Designing a minibinder against a Post-SET domain-containing protein

The target is a Post-SET domain-containing protein from Ilumatobacter, or possibly one domain of it.

Target sequence: MRLTHDHIAIPVEVRELGANIGQGLFVRSPIATGEVVAVFSGFAVPAHQFRELPADRQRHAIQVADEIYLVGGEERSLGDYVNHSCDPTTYLSGEITLVAARDLAVGDQLTYDYATSDSTPYDEFECECNAARCRGKVTGEDWMNPMVQRWYEGRFSPYLQRRIDALDR

Starting binder sequence: SDTPEQKREKVRELVRDTREFFRKAAEELREIIREARAGNPEAPAKLERLVNRAELETSMFGAKLKLILR

Predicted structure:
């Protein structure tokens, strides 16, 4: 076994989000804007092998290139509890690092916008983040939305930012 | 689908890019060590991020090779 577990750089805890809603990851100390809060881990898997994995394993992956996904082990790690939000508390920095989007207080949930990494439909769902800017649904096509592109300029995964930059300007 | 020659060219490019990544990573590591010796409190975190990027690059190399040779 390699040393392939998520690194959570700050004090956190997993909490239930309510009956039949699921779990989330919450900070236990104040965190300053820009601090690294999480680094995802796993094993890089090409798309043709990724599509053969159980759906549960696919949903807990993060896309890191056009045809490559970072897949965790069979046991859940703390990074698996970082939920999507359309108004997230963290931004993606690089392919696998989350940094605080603003000062965070004890009890804030760690979230990021999955549109900044995902470009295929391996983890789509109705969104219940309740943000004022909530898109209602999370899809593998969200990165194409011009509003999403403006919100997260410079904060997309490198492979996806390159794709966006290649669009005609 | 790629010809054997096209696959060989893509492998050469992959190897070159991976070597360049680790060459730059070694330069970053030396700078991080200098910062740590100078008492920069952020040096341990910089090291952690560099290690994580290097681990990802290693895993990505295998995945990219599989894509080329599929």
């Amino acid at each position: 076994m390699r040393l392939t577990h998520d690194h959570i750089a700050i004090p956190v805890e997993v909490r239930e989000l309510g009956a039949n809603i699921g779990q989330g990851l919450f900070v236990r100390s104040p965190i300053a804007t820009g601090e690294v809060v999480a680094v995802f881990s796993g094993f890089a898997v090409p798309a043709h092998q990724f599509r053969e994995l159980p759906a549960d394993r696919q949903r807990h992956a993060i896309q890191v290139a056009d045809e490559i996904y970072l897949v965790g082990g069979e046991e859940r790690s703390l990074g698996d509890y970082v939920n999507h939000s359309c108004d997230p508390t963290t931004y993606l920095s690089g392919e696998i690092t989350l940094v605080a989007a603003r000062d965070l207080a004890v009890g804030d949930q760690l979230t990021y916008d999955y549109a900044t990494s995902d470009s295929t439909p391996y983890d789509e769902f109705e969104c219940e983040c309740n943000a004022a800017r909530c898109r209602g649904k999370v899809t593998g096509e969200d990165w194409m939305n011009p509003m999403v592109q403006r919100w997260y300029e410079g904060r997309f995964s490198p492979y996806l930012q390159r794709r966006i930059d290649a669009l005609d300007r | 689908s790629d010809t054997p020659e096209q696959k060989r060219e893509k492998v050469r490019e992959l190897v070159r890019d991976t070597r360049e990544f680790f060459r730059k990573a070694a330069e970053e590591l030396r700078e991080i060590i200098r910062e740590a010796r100078a008492g920069n409190p952020e040096a341990p975190a910089k090291l952690e991020r560099l290690v994580n990027r290097a681990e990802l690059e290693t895993s990505m190399f295998g995945a990219k090779l599989k894509l080329i040779l599929r």

All structures and binding outcomes here are computational predictions, and none has been measured.

1. K64P replaces Lys64, which sits in the binder's second helix and rests against the target's Ile68. With this substitution, the binder is predicted to hold the target less firmly than the starting design, which remains the incumbent, the best design so far and the parent of the next mutant. No reliable bound arrangement emerges. Proline lacks a backbone amide hydrogen, so it probably disturbs the helix.

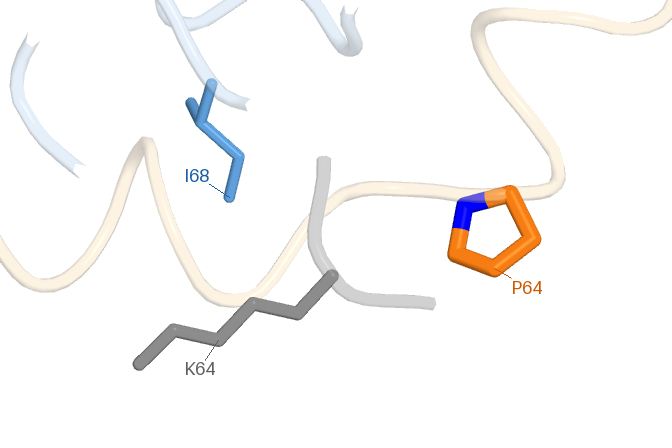
Close-up of K64P laid onto the earlier design's pose, with the old side chain in gray, the new one in orange and the target's Ile68 in blue. Dashes in these pictures mark polar contacts in a single prediction; the text goes by what most predictions agree on, which may be fewer bonds.

2. K64L puts a branched hydrocarbon in place of the same lysine beside target Ile68. Compared with the incumbent, it is predicted to reduce affinity. The mutant cannot be placed on the target with confidence. Leucine suits helices well, which suggests that lysine supplies something beyond helix support and a greasy surface.

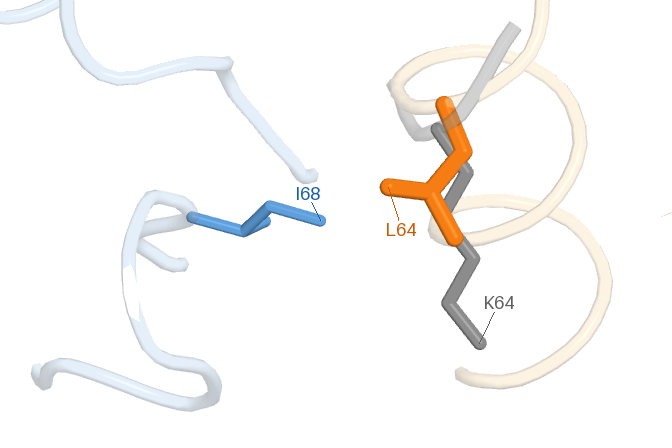
K64L laid onto the earlier pose, beside target Ile68.

3. K64H exchanges that lysine, the neighbour of target Ile68, for a polar ring. This mutant underperforms the incumbent in modelled binding, and Lys64 stays. Its placement is again uncertain. Lysine's flexible reach or positive charge may be what all three replacements lack, though its contact with Ile68 cannot tell us which.

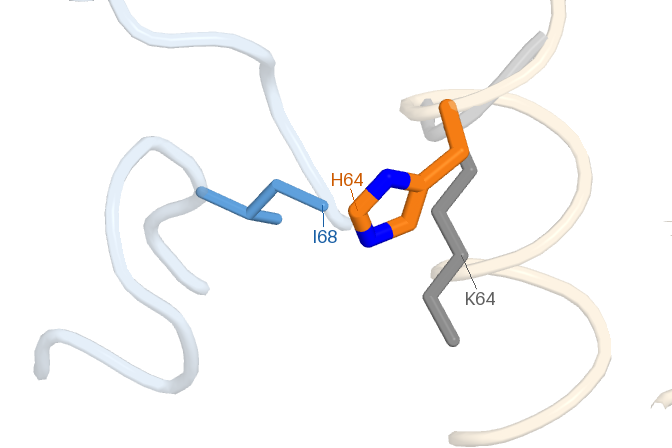
K64H laid onto the earlier pose, beside target Ile68.

4. S59D introduces a negative charge at Ser59, a second-helix residue that hydrogen bonds to the backbone of target Ala44. With aspartate here, the binder is expected to grip the target less firmly. There is no dependable model of the new contacts. A serine hydroxyl can donate a hydrogen bond while a carboxylate cannot, a likely handicap near backbone carbonyls.

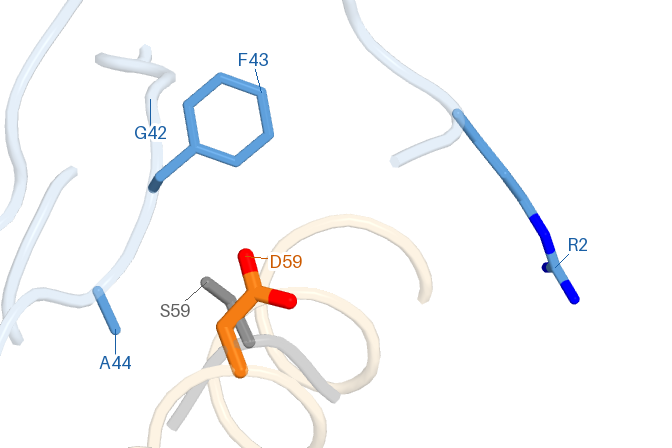
S59D with target Arg2, Gly42, Phe43 and Ala44.

5. L56H alters binder Leu56, about a helical turn earlier, where it lies against target Glu95 and Ile96. The substitution is predicted to lower affinity relative to the incumbent. The bound position is unresolved, but histidine's polar nitrogens may be costly to shield from water in a space that accommodated a hydrocarbon.

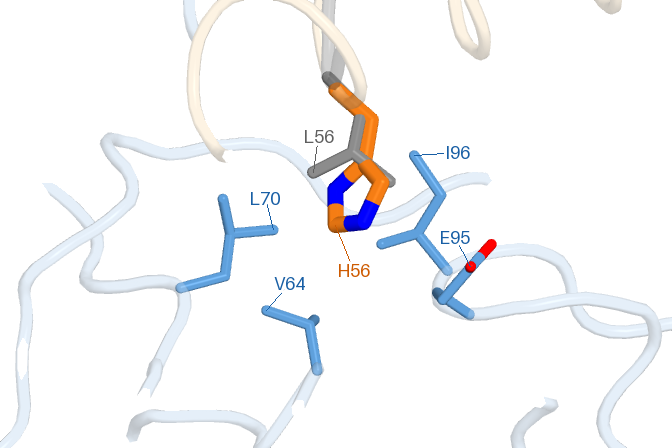
L56H laid onto the earlier pose, among target Val64, Leu70, Glu95 and Ile96.

6. S59Y swaps the small serine bonded to target Ala44 for a large aromatic residue. The mutant falls far short of the incumbent in predicted binding. No convincing complex is obtained. Tyrosine keeps a hydroxyl but carries it much farther from the helix, and its ring probably cannot fit so close to the target's backbone.

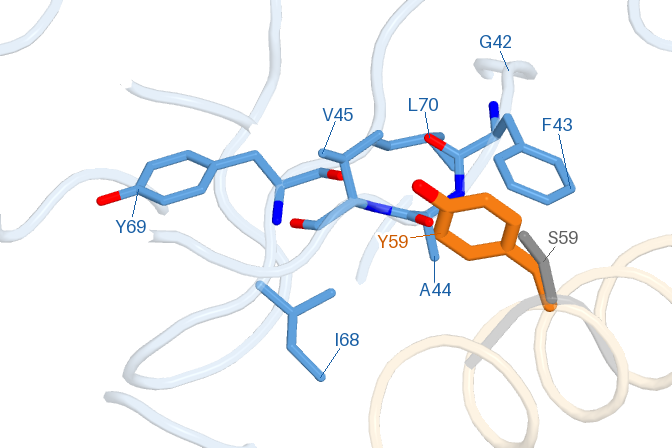
S59Y laid onto the earlier pose, with target residues including Gly42, Ala44, Ile68 and Leu70.

7. S59L replaces Ser59, the hydrogen-bond partner of target Ala44, with a medium-sized nonpolar residue. With leucine, the binder is computed to hold the target less firmly. Its contacts cannot be assigned reliably. Leucine may cover polar backbone groups on the target without offering them a partner.

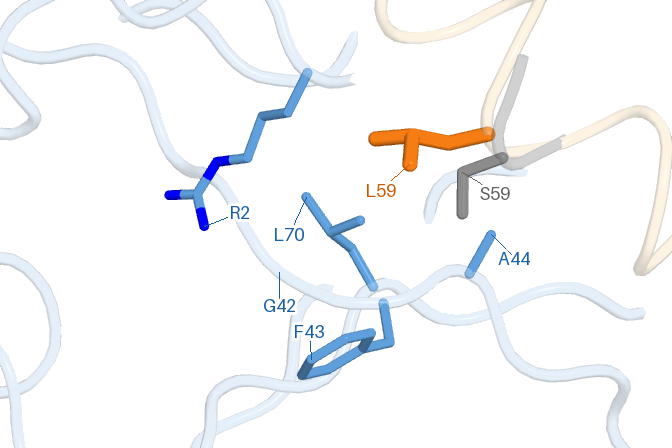
S59L with target Arg2, Gly42, Phe43, Ala44 and Leu70.

8. S59N puts a neutral amide where serine meets the backbone of target Ala44. Compared with the incumbent, it is predicted to enhance affinity, and it is carried forward. Asn59 hydrogen bonds to the backbones of target Gly42 and Ala44 and nestles against Ala44, while binder Met60 loses contact with target Ile68. Asparagine is compact and can both donate and accept hydrogen bonds, which plausibly sets it apart from aspartate, leucine and tyrosine.

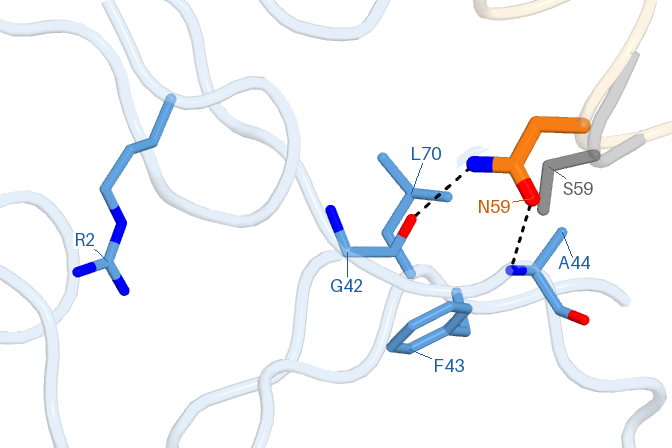
S59N with target Arg2, Gly42, Phe43, Ala44 and Leu70.

9. A63D adds a carboxylate to Ala63, which sits in the second helix against target Ala44 and Ile68. This mutant greatly underperforms the new incumbent in modelled binding. It has no trustworthy bound structure. Both target neighbours are nonpolar, so the likely penalty comes from stripping water off a charge with nothing to compensate.

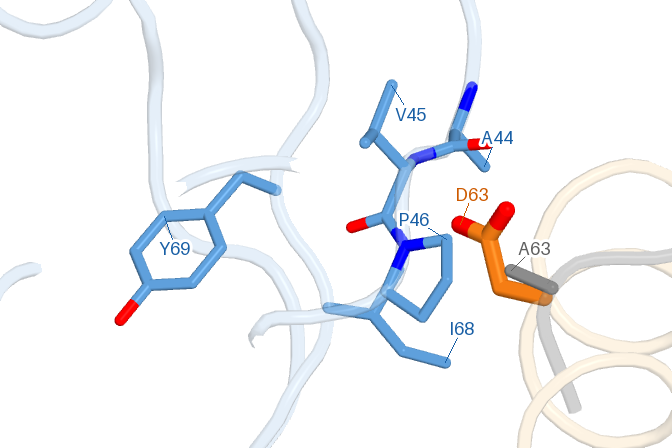
A63D laid onto the earlier pose, with target Ala44, Val45, Pro46, Ile68 and Tyr69.

10. L56F enlarges Leu56, which in the incumbent touches target Leu70, Glu95 and Ile96. With phenylalanine, the binder is predicted to hold the target more firmly, and this mutant becomes the incumbent. Phe56 keeps those neighbours and also reaches target Val64, apparently filling a mostly hydrophobic patch more completely. Binder Glu48, Arg49 and Met60 gain packing against target His7, Val36 and Ile68, respectively. Meanwhile, binder Asn59 loses its bond and packing with target Ala44, and binder Arg70 leaves target His48, so the effects spread along the helix.

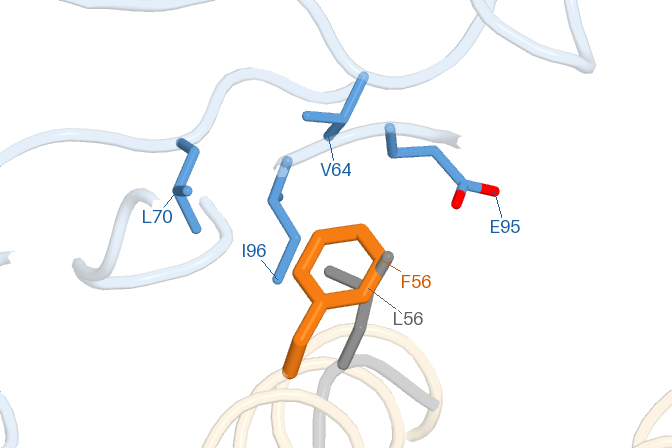
L56F among target Val64, Leu70, Glu95 and Ile96.

11. A63V adds two methyl groups to the alanine lying against target Ala44 and Ile68. The substitution is predicted to raise affinity greatly over the incumbent, and it is kept alongside S59N and L56F. Val63 retains both contacts and adds target Pro46. Farther away, binder Arg49 gains packing and a hydrogen bond with target His7, and binder Asn52 bonds to the backbone of target His5, while binder Leu67 loses target Glu67. Valine probably fills a nonpolar hollow that alanine leaves partly empty, enough to outweigh its weaker preference for helices.

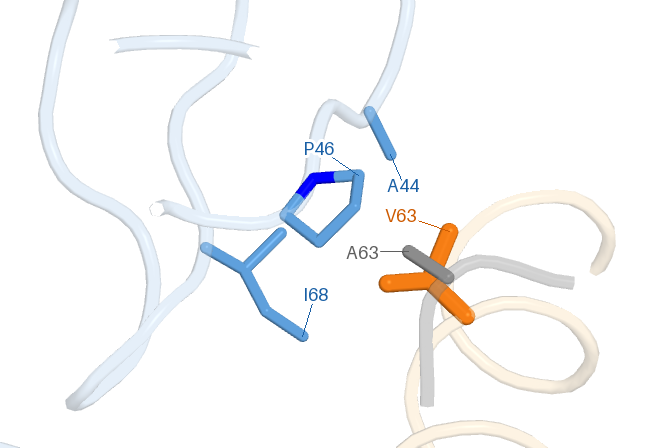
A63V with target Ala44, Pro46 and Ile68.

12. F56K replaces the ring that contacts target Val64, Leu70, Glu95 and Ile96 with a flexible, positively charged chain. The mutant trails the incumbent by a wide margin in computed binding. No credible docking arrangement is found. Although lysine could in principle pair with Glu95, the hydrophobic residues around it appear to set this site's preference.

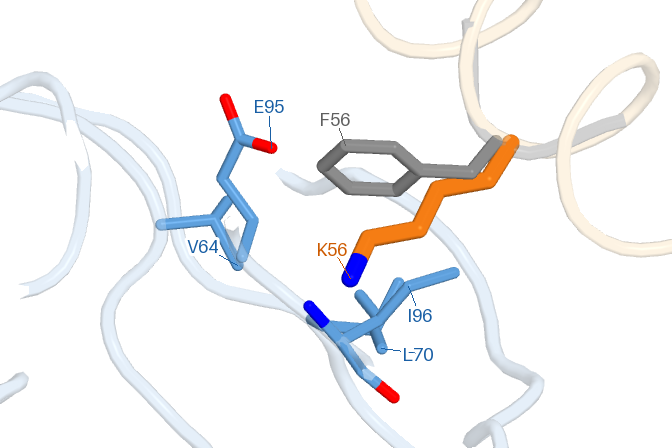
F56K laid onto the earlier pose, among target Val64, Leu70, Glu95 and Ile96.

13. E55T shortens and neutralizes Glu55, a second-helix residue that lies against target Leu3 and Thr4 and hydrogen bonds to both, through the backbone in Leu3's case. With threonine, the binder is expected to hold the target about as firmly, and the incumbent stays. Thr55 keeps only the packing against Thr4. However, binder Asn59 regains its bond and packing with target Ala44, which binder Met60 now touches too. These gains may offset the losses, or glutamate's hydrogen bonds may be worth little.

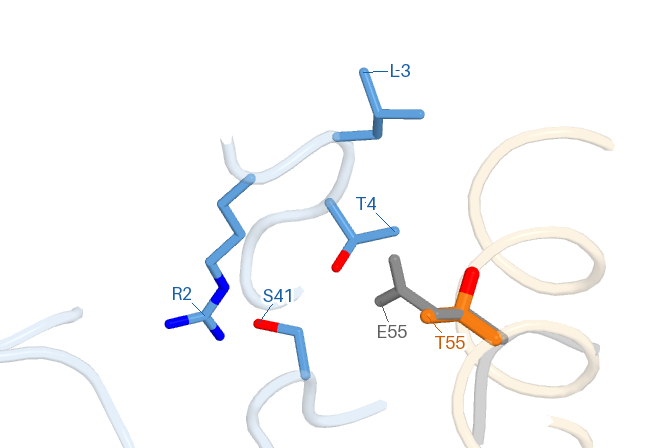
E55T with target Arg2, Leu3, Thr4 and Ser41.

14. E55I places a wholly nonpolar side chain where Glu55 bonds to target Leu3 and Thr4. Compared with the incumbent, it is predicted to reduce affinity sharply. Ile55 rests on Leu3 and binder Asn59 regains packing with target Ala44, but binder Asn52 loses its packing and backbone hydrogen bond with target Val39. Threonine has similar branching and is tolerated, so isoleucine's greater bulk or lack of polarity may be what unsettles this region.

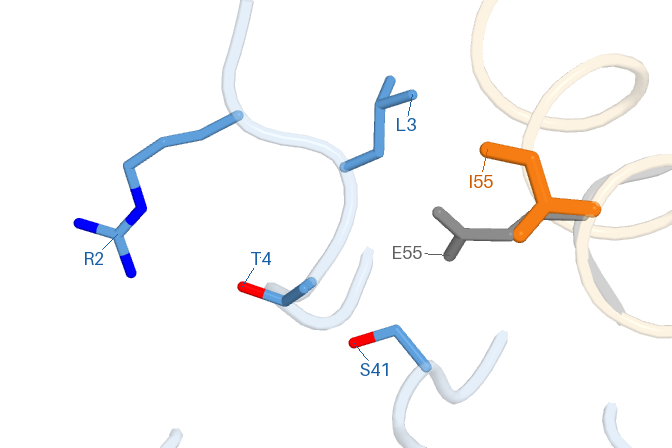
E55I with target Arg2, Leu3, Thr4 and Ser41.

15. E55K reverses the charge of the glutamate facing target Leu3 and Thr4. This mutant underperforms the incumbent in predicted binding. Lys55 only grazes Leu3. The gains at target Ala44 seen with threonine recur, but binder Arg49 loses its hydrogen bond to target His7 and binder Asn52 its packing with target Val39. Those losses may account for the difference, and a positive charge could also be unwelcome near target Arg2.

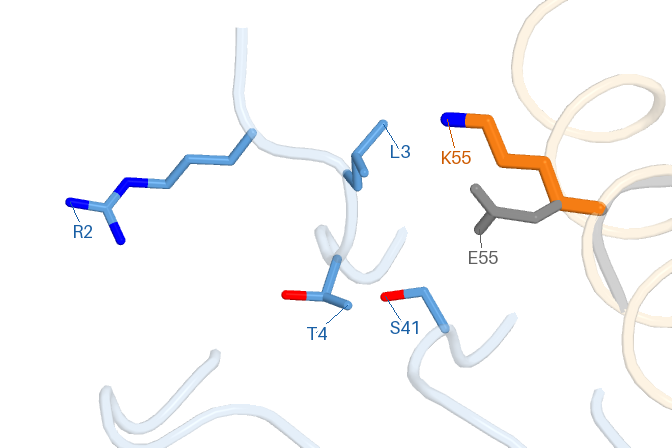
E55K with target Arg2, Leu3, Thr4 and Ser41.

16. V51S substitutes a small polar residue for Val51, which sits in the second helix and just brushes target Thr4. With serine, the binder is predicted to hold the target far less firmly. Ser51 makes no consistent contact with the target, and losing so slight a touch does not explain so large an effect. Valine may instead support the binder's own fold.

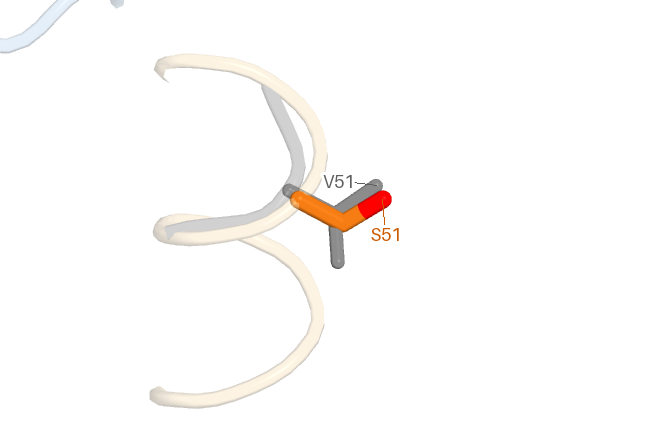
V51S with the old binder laid onto the new pose and no target residue near enough to draw.

17. F56I trades the ring lying against target Val64, Leu70, Glu95 and Ile96 for a smaller, branched hydrocarbon. It is predicted to weaken affinity relative to the incumbent, so Phe56 stays. Ile56 keeps target Leu70 and Ile96 and picks up Ser41, but misses Val64 and Glu95. Binder Asn52 shifts hydrogen bonding from target His5 to Phe40 and Ser41, and binder Arg53 meets target Val39, while binder Arg49 loses its bond to target His7 and its packing with Val36. Hydrophobicity alone seems insufficient here, and the ring's reach and shape probably matter.

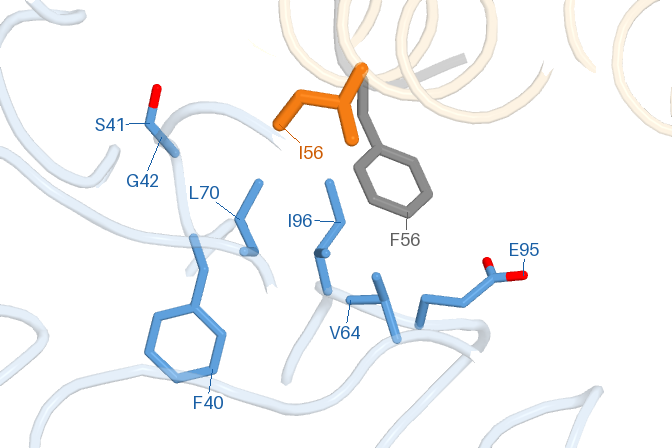
F56I with target residues including Ser41, Val64, Leu70, Glu95 and Ile96.

The best design overall is mutant 11, which carries L56F/S59N/A63V. It is predicted to bind far better than the starting design, and its interface is modelled with confidence.

Final binder sequence: SDTPEQKREKVRELVRDTREFFRKAAEELREIIREARAGNPEAPAKLERLVNRAEFETNMFGVKLKLILR

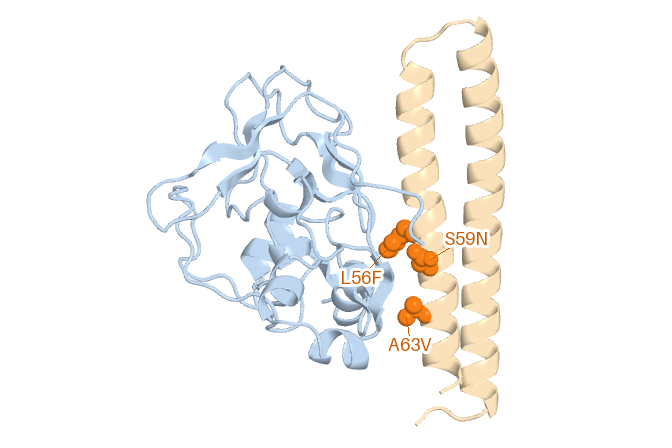
The whole final complex, with the target in pale blue, the binder in pale orange and the side chains changed by L56F/S59N/A63V as orange spheres.

The predictions favor a helix that presents well-fitted nonpolar side chains to two neighbouring patches on this target. Binder position 56 does best with phenylalanine, spanning target Val64, Leu70, Glu95 and Ile96, and position 63 with valine, against target Ala44, Pro46 and Ile68. Binder Met60 and Leu67 extend that surface over target Ile68. Polar contacts flank it: binder Glu48 and Arg49 bond to target His7, binder Asn52 to the target backbone at His5 and Val39, and binder Arg70 forms a salt bridge with target Glu67. These supporting residues are not varied, so their preferences remain untested.

At binder position 59 the predictions favor a compact, neutral hydrogen-bonding residue, with asparagine the best tried, although it is not among the final model's clear contacts. Position 55 accepts glutamate or threonine, and Val51 and Lys64 are best kept despite their modest contacts. The choices to avoid are histidine, lysine or isoleucine at 56, a negative charge at 63, an acidic, bulky or purely nonpolar residue at 59, and isoleucine or lysine at 55.